# Side-chain replacements in a minibinder for a Halorussus DUF7344 protein

A phenylalanine flanked by proline and small alanines stood out on a helix near the target's C-terminus. The target was a DUF7344 domain-containing protein from Halorussus, possibly one domain of it, and the binder was a helical, 71-residue minibinder.

Target sequence: MQNTTHSHTPTEQSLDTIFELVRNPRRRYAISVLSDRESPLSVSELAAAVARRTEDPDLDRPPATPDEVAGSLHHVHLPKMADANVVAYDAETGEVSLARADAVAPFVEAADDFQ

Starting binder: SNEGRKILKMLKKMTPEEREEFAKEFPEFKEYEKKNREKIKEEAKELGWSVEMLQIIILAYIYYLSLKRNQ

Modelled complex:
């Protein structure tokens, strides 16, 4: 038995990618860092920058460490963003860059500016 | 190019009334909004954003695509 859905247009598929990626703040921050700096970055450099952006001195809890952020980037977020063609991630070298042809990244990054 | 960022900045500066007038020029946006009304509400709720903010991103992307098609 088939669960039939209507075919999505390329526009709808691209918007689905935007919605999926903006759900997690580490993905949004990672894209913002990659947009602001010369690529490629190492996962360690990216994680340190993302960790700094999630610091909040007003919270009564410790911030995520760069190592904790690097683990989530490596295991979860970078593979998801690479599968969506938003980043290029070489897990052997640990290098990350924005995909040059992907028009979706500016919209994912900008989502942090909308509160 | 920085087209996506420029479009988002432009739309963010509009009032809601100005954005509605602008959006009327894009039938694809109106069709998407009508077809996906409940999905947009659900995504905004999950993201913790207003429906308006999510609609701005959607409109910006559709406008961006329209610019590319007209070349």
């Amino acid at each position: 038995m088939q669960n039939t859905t209507h075919s999505h247009t390329p526009t709808e598929q691209s918007l689905d990618t935007i919605f999926e990626l903006v759900r997690n703040p580490r993905r949004r921050y990672a894209i913002s860092v990659l947009s602001d700096r010369e690529s490629p970055l190492s996962v360690s450099e990216l994680a340190a920058a993302v960790a700094r952006r999630t610091e909040d001195p007003d919270l009564d809890r410790p911030p995520a460490t760069p190592d904790e952020v690097a683990g989530s980037l490596h295991h979860v977020h970078l593979p998801k963003m690479a599968d969506a063609n938003v980043v290029a991630y070489d897990a052997e070298t640990g290098e990350v860059s924005l995909a040059r042809a992907d028009a979706v990244a500016p919209f994912v990054e900008a989502a942090d500016d909308f509160q | 190019s920085n087209e996506g960022r420029k479009i988002l900045k432009m739309l963010k500066k509009m009032t809601p009334e100005e954005r509605e007038e602008f959006a009327k020029e894009f039938p694809e946006f109106k069709e998407y909004e009508k077809k996906n009304r409940e999905k947009i509400k659900e995504e905004a709720k999950e993201l913790g954003w207003s429906v308006e903010m999510l609609q701005i991103i959607i409109l910006a992307y559709i406008y961006y695509l329209s610019l590319k098609r007209n070349q």

That phenylalanine, target Phe107, belonged to a hydrophobic surface with Leu15, Phe19 and Phe114, bordered by Glu12, Asp16, Arg23 and Glu109. Each trial altered the best binder so far, called the template. All structures and shifts in binding were computed, and none was checked by experiment.

## Trial 1: Arg5Gln and Tyr32Phe

With Arg5Gln and Tyr32Phe, predicted affinity fell sharply. In binder helix 1, Arg5 had formed a salt bridge with target Glu109, whereas neutral glutamine found no stable partner. In helix 3, phenylalanine kept the tyrosine's contacts with target Glu12 and Leu15. The lost charge pair was the more visible cause, though neither replacement was tested alone.

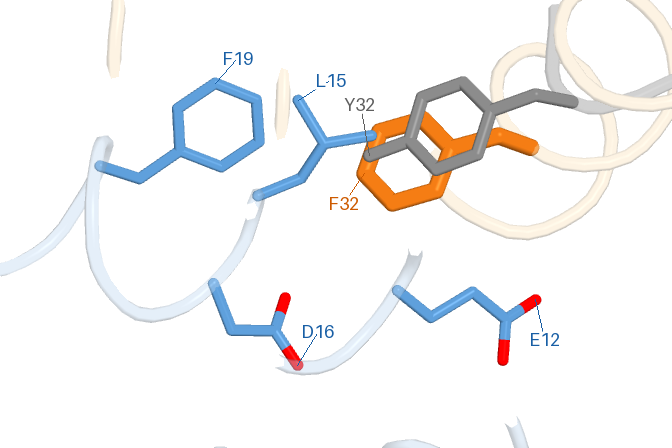
Tyr32Phe near target Glu12, Leu15, Asp16 and Phe19, with the old side chain gray, the new one orange and target residues blue. The close-ups each come from a single predicted structure, whose polar contacts are dashed; the description keeps to bonds found in a majority of the models.

## Trial 2: Leu8Trp and Ile58Glu

The calculation strongly disfavored Leu8Trp with Ile58Glu. Leu8, in helix 1, had rested against target Phe107, Ala110 and Phe114, and Ile58, in helix 4, against Leu15 and Phe19. The variant could not be placed reliably, so crowding by tryptophan and burial of a carboxylate remained only plausible explanations.

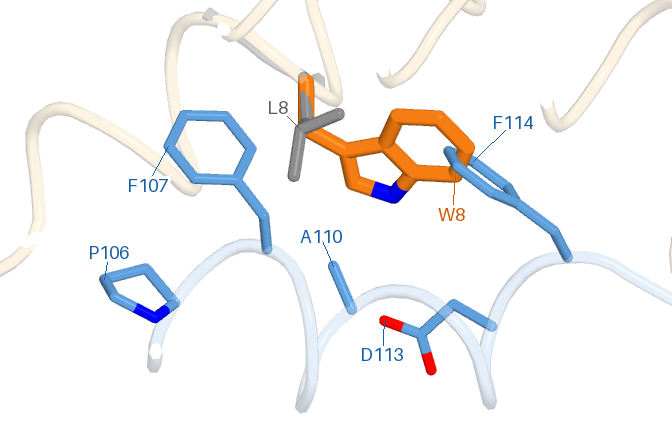
Leu8Trp, overlaid on the template's pose, near target Phe107, Ala110 and Phe114.

## Trial 3: Leu8Phe and Glu43Ala

Leu8Phe and Glu43Ala together were expected to reduce affinity. Phenylalanine held none of the leucine's hydrophobic contacts steadily. In helix 3, alanine gave up the glutamate's contact with target Phe19 and its salt bridge to Arg23. A new hydrogen bond from binder Tyr61 to target Arg100 apparently did not compensate.

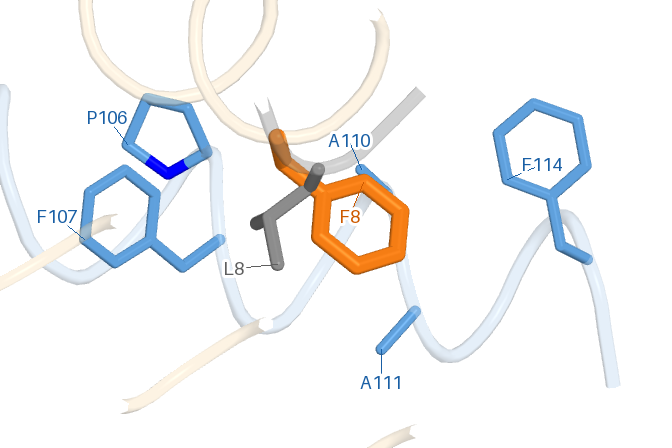
Leu8Phe near target Pro106, Phe107, Ala110 and Phe114.

## Trial 4: Glu28Leu and Asn36Gly

Predicted affinity dropped steeply with Glu28Leu and Asn36Gly, both in helix 3. Glu28 had hydrogen-bonded to target Thr11, while Asn36 only grazed target Glu12. No dependable pose emerged. Leucine's side chain cannot hydrogen-bond and glycine tends to loosen helices, so either could have contributed.

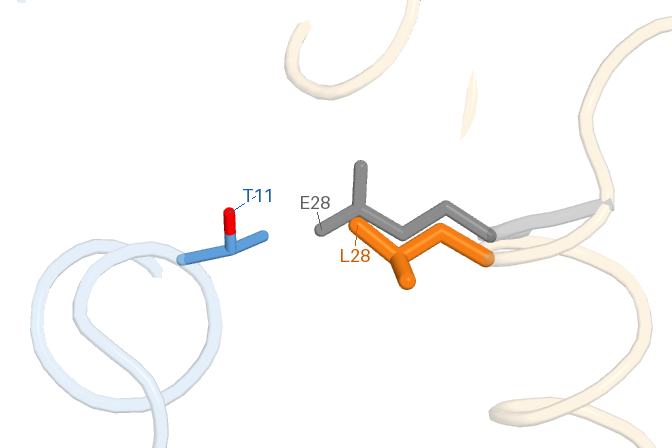
Glu28Leu, overlaid on the template's pose, beside target Thr11.

## Trial 5: Gly4Arg and Ile58Lys

Gly4Arg with Ile58Lys was heavily disfavored by the calculation. Gly4, in helix 1, had lain just within reach of target Phe107, perhaps leaving little room for arginine. Lysine brought a charge where Ile58 had met target Leu15 and Phe19. The pose was too uncertain to confirm either explanation.

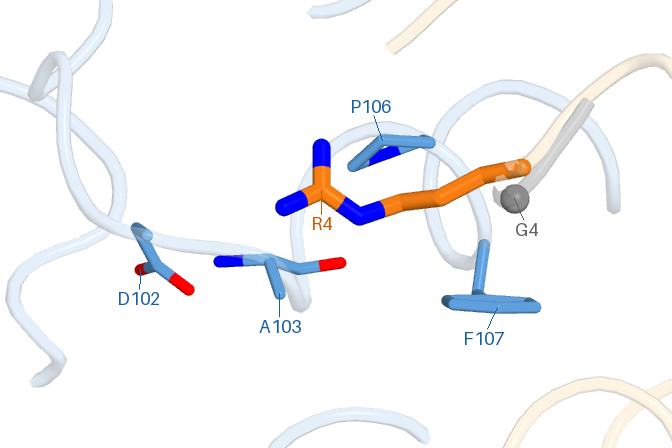
Gly4Arg, overlaid on the template's pose, near target Asp102, Ala103, Pro106 and Phe107.

## Trial 6: Leu65Gln

Leu65Gln raised predicted affinity and entered the template. Leucine, late in helix 4, had leaned on target Thr11, while glutamine merely brushed Ala103. A polar side chain may have suited this edge of the site, but the contacts did not explain the gain.

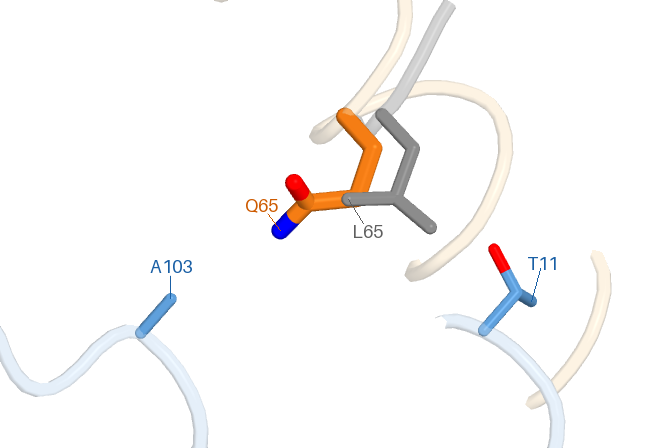
Leu65Gln near target Thr11 and Ala103.

## Trial 7: Met53Arg and Ile57Ala

The calculation favored Met53Arg with Ile57Ala, and both were carried forward. These helix 4 positions had each touched target Phe114. Arginine kept that contact, also lay against Ala110 and hydrogen-bonded to its backbone, while alanine met Phe107.

The pose shifted: binder Leu8 left target Phe107 for Pro106 and Glu109, and binder Glu28 released target Thr11. A long hydrogen-bond donor beside a smaller neighbor may have let the helix settle differently, but their contributions could not be separated.

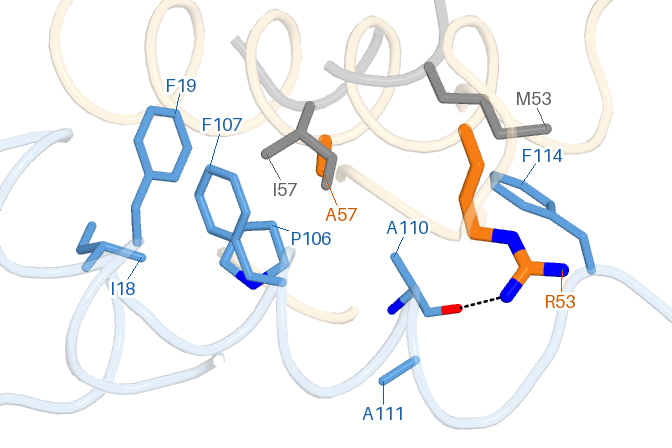
Met53Arg and Ile57Ala near target Phe107, Ala110 and Phe114.

## Trial 8: Arg5Leu and Lys39His

Arg5Leu and Lys39His lowered predicted affinity. Arg5 had by now bridged to both Asp36 and Glu109 of the target, whereas leucine scarcely reached Ala105. In helix 3, histidine traded the lysine's salt bridge with target Asp16 for a hydrogen bond and a contact with Phe19. Removing positive charge opposite acidic residues was the likely cost.

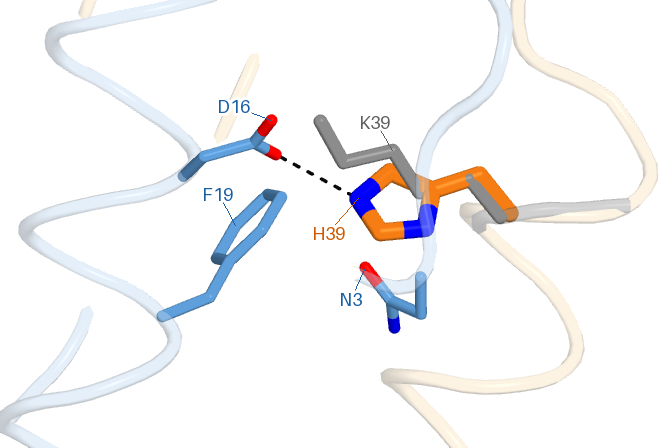
Lys39His near target Asp16 and Phe19, with the old binder overlaid on the new pose.

## Trial 9: Leu8Lys and Ala57Val

Leu8Lys with Ala57Val was expected to reduce affinity greatly. Lysine lost target Ala110 but gained a salt bridge to Glu109 and a hydrogen bond to the Pro106 backbone. Valine touched Pro106 as well as Phe107. However, the pose moved, and binder Leu54 and Ile58 both left target Phe107. The new contacts seemed to come at the expense of central hydrophobic packing.

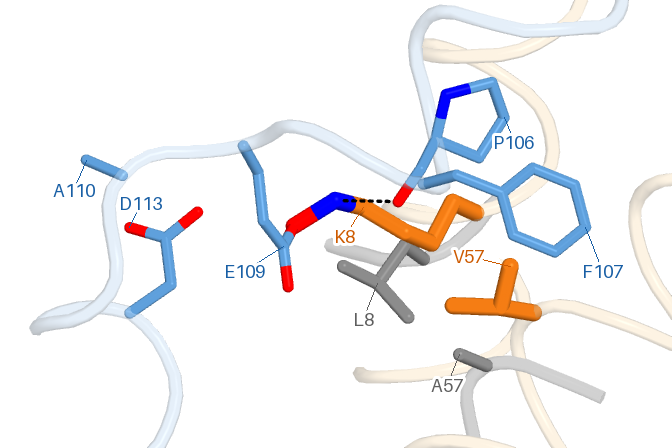
Leu8Lys and Ala57Val near target Pro106, Phe107, Glu109 and Ala110.

## Trial 10: Glu3Tyr and Arg53Gly

Predicted affinity fell with Glu3Tyr and Arg53Gly. In helix 1, tyrosine made fuller contact with target Asp102 than glutamate had. Glycine, however, lost the arginine's backbone hydrogen bond and contact with target Ala110, and hardly reached Phe114, which probably outweighed that addition.

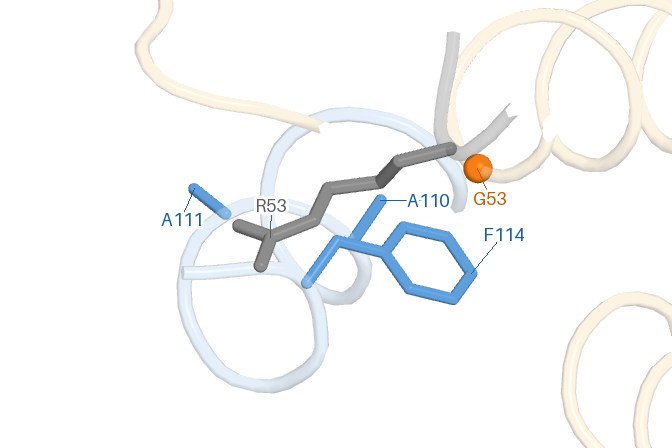
Arg53Gly near target Ala110, Ala111 and Phe114.

## Trial 11: Tyr32Lys

Tyr32Lys alone produced a large fall in predicted affinity. Both side chains touched target Leu15, and the modest changes elsewhere, including binder Gln65 leaving target Glu12, did not explain so large an effect. A ring may have covered the leucine better, although trial 1 left open whether phenylalanine would suffice.

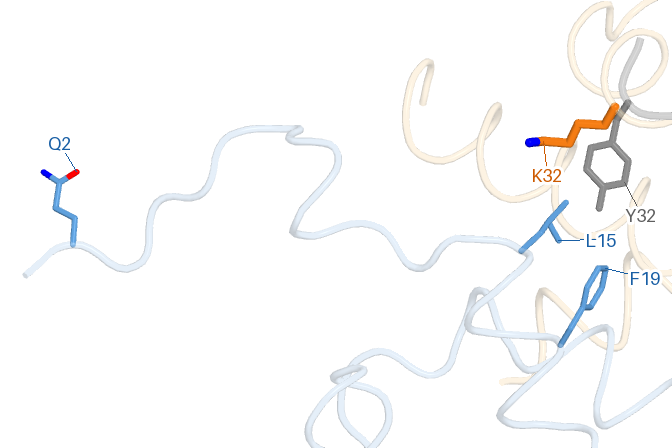
Tyr32Lys near target Leu15 and Phe19.

## Trial 12: Glu43Gln and Tyr61Gly

The calculation strongly disfavored Glu43Gln with Tyr61Gly. In helix 4, Tyr61 had spanned target Leu15, Ile18, Ala103 and Phe107 and hydrogen-bonded to the Gln13 backbone. Glycine could supply none of this, and glutamine lacked the charge to pair with target Arg23. No trustworthy pose was found, but the missing ring was the likelier cause.

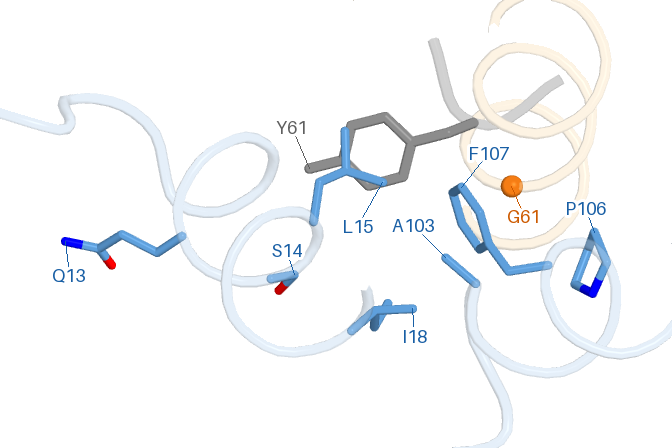
Tyr61Gly among target Gln13, Leu15, Ile18, Ala103 and Phe107.

## Trial 13: Arg53Asn and Ile58Glu

Arg53Asn and Ile58Glu were expected to weaken binding severely. The shorter asparagine kept no lasting hold on target Ala110 or Phe114. Glutamate retained Phe19 but lost Leu15 and Phe107, and binder Tyr61 lost its hydrogen bond to target Gln13. As in trials 2 and 5, a charge at position 58 seemed ill suited to nonpolar surroundings.

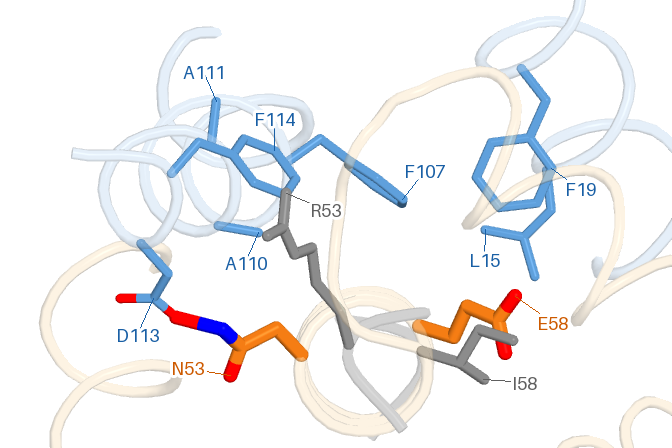
Arg53Asn and Ile58Glu near target Leu15, Phe19, Phe107, Ala110 and Phe114.

## Trial 14: Lys9Arg and Ile62Phe

Predicted affinity rose with Lys9Arg and Ile62Phe, and the pair joined the template. In helix 1, lysine had only touched target Glu109, while arginine added a salt bridge. In helix 4, Ile62 had lacked a consistent partner, while the larger phenylalanine reached target Leu15. Either the charge pair or the added hydrophobic cover could have supplied the gain.

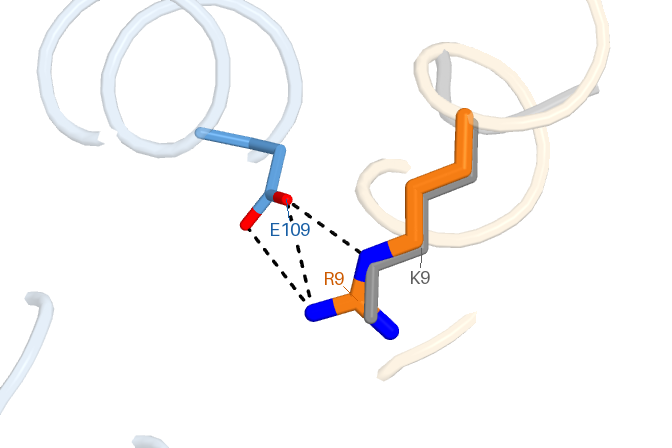
Lys9Arg beside target Glu109.

## Trial 15: Ile58Thr

Ile58Thr was disfavored by the calculation. Isoleucine had sat against target Phe19 and Phe107, but the smaller, polar threonine only skimmed them and Leu15. Binder Tyr61 again lost its hydrogen bond to target Gln13. This single replacement suggested that position 58 needed nonpolar bulk, beyond simply being uncharged.

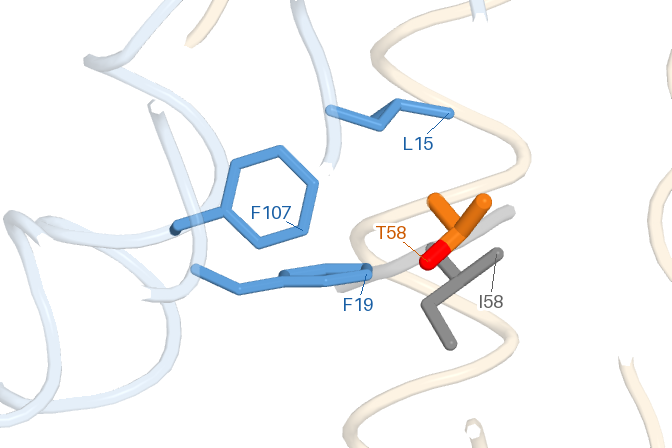
Ile58Thr near target Leu15, Phe19 and Phe107.

## Trial 16: Glu43Ala and Trp49Tyr

Glu43Ala with Trp49Tyr was expected to reduce affinity. Alanine kept target Phe19 but lost the Arg23 salt bridge. Trp49, in the loop before helix 4, had covered target Phe107, Ala110, Ala111 and Phe114. Tyrosine gained a hydrogen bond to the Phe107 backbone but lost Phe114, so its narrower ring may have been part of the cost.

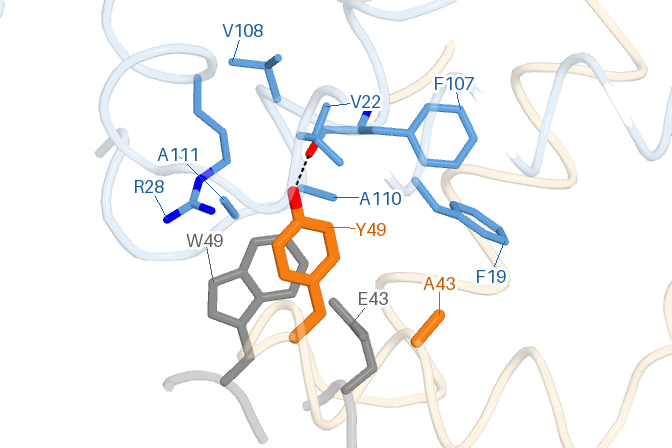
Trp49Tyr and Glu43Ala near target Phe19, Phe107, Ala110 and Ala111.

## Trial 17: Glu43His and Gln65Leu

Glu43His and Gln65Leu left predicted affinity essentially unchanged, and the template was kept. Histidine preserved contact with target Phe19 without the Arg23 salt bridge, and leucine touched target Glu12 as glutamine had. Unless the effects cancelled, neither that bridge nor a polar residue at 65 was essential in this template.

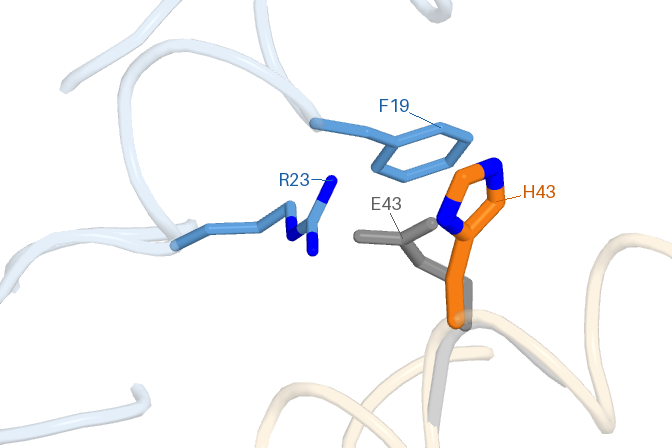
Glu43His near target Phe19 and Arg23.

## The resulting design

The best design came from trial 14 and carried Lys9Arg, Met53Arg, Ile57Ala, Ile62Phe and Leu65Gln. Its predicted affinity was far above that of the start, and its interface was modelled with confidence.

Final binder: SNEGRKILRMLKKMTPEEREEFAKEFPEFKEYEKKNREKIKEEAKELGWSVERLQIAILAYFYYQSLKRNQ

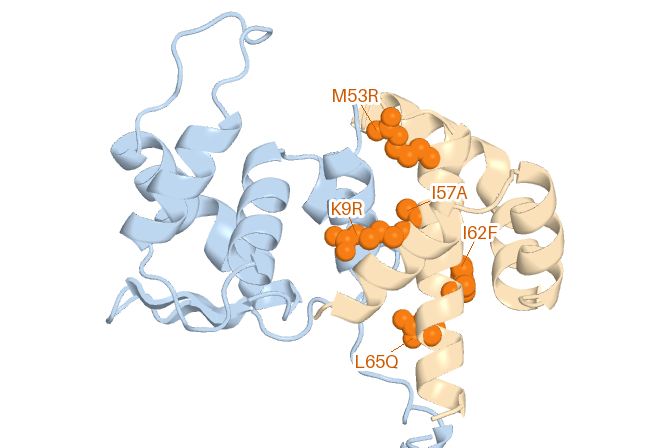
The final complex, with the target pale blue, the binder pale orange and side chains that differ from the start as orange spheres.

## What the predictions favored

The predictions favored hydrophobic cover of target Leu15, Phe19 and Phe107, supplied mainly by binder helix 4. Binder Ile58 and Tyr32 had the clearest support, since single polar or charged replacements hurt. Evidence from paired replacements supported a leucine at 8, a broad tryptophan at 49, a small alanine at 57, a hydrogen-bonding tyrosine at 61 and a phenylalanine at 62. At 53, a long arginine that reached target Phe114 and the Ala110 backbone was preferred.

Around the rim, the calculation favored positive binder residues opposite acidic target residues: Arg5 and Arg9 facing Glu109, and Lys39 facing Asp16. Binder positions 43 and 65 appeared more tolerant.

The changes to avoid, by these predictions, were charge or lost bulk at binder position 58, aromatic or charged side chains at 8, lysine at 32, and shortening at 53 or 61. Added polar contacts did not rescue variants that gave up hydrophobic packing.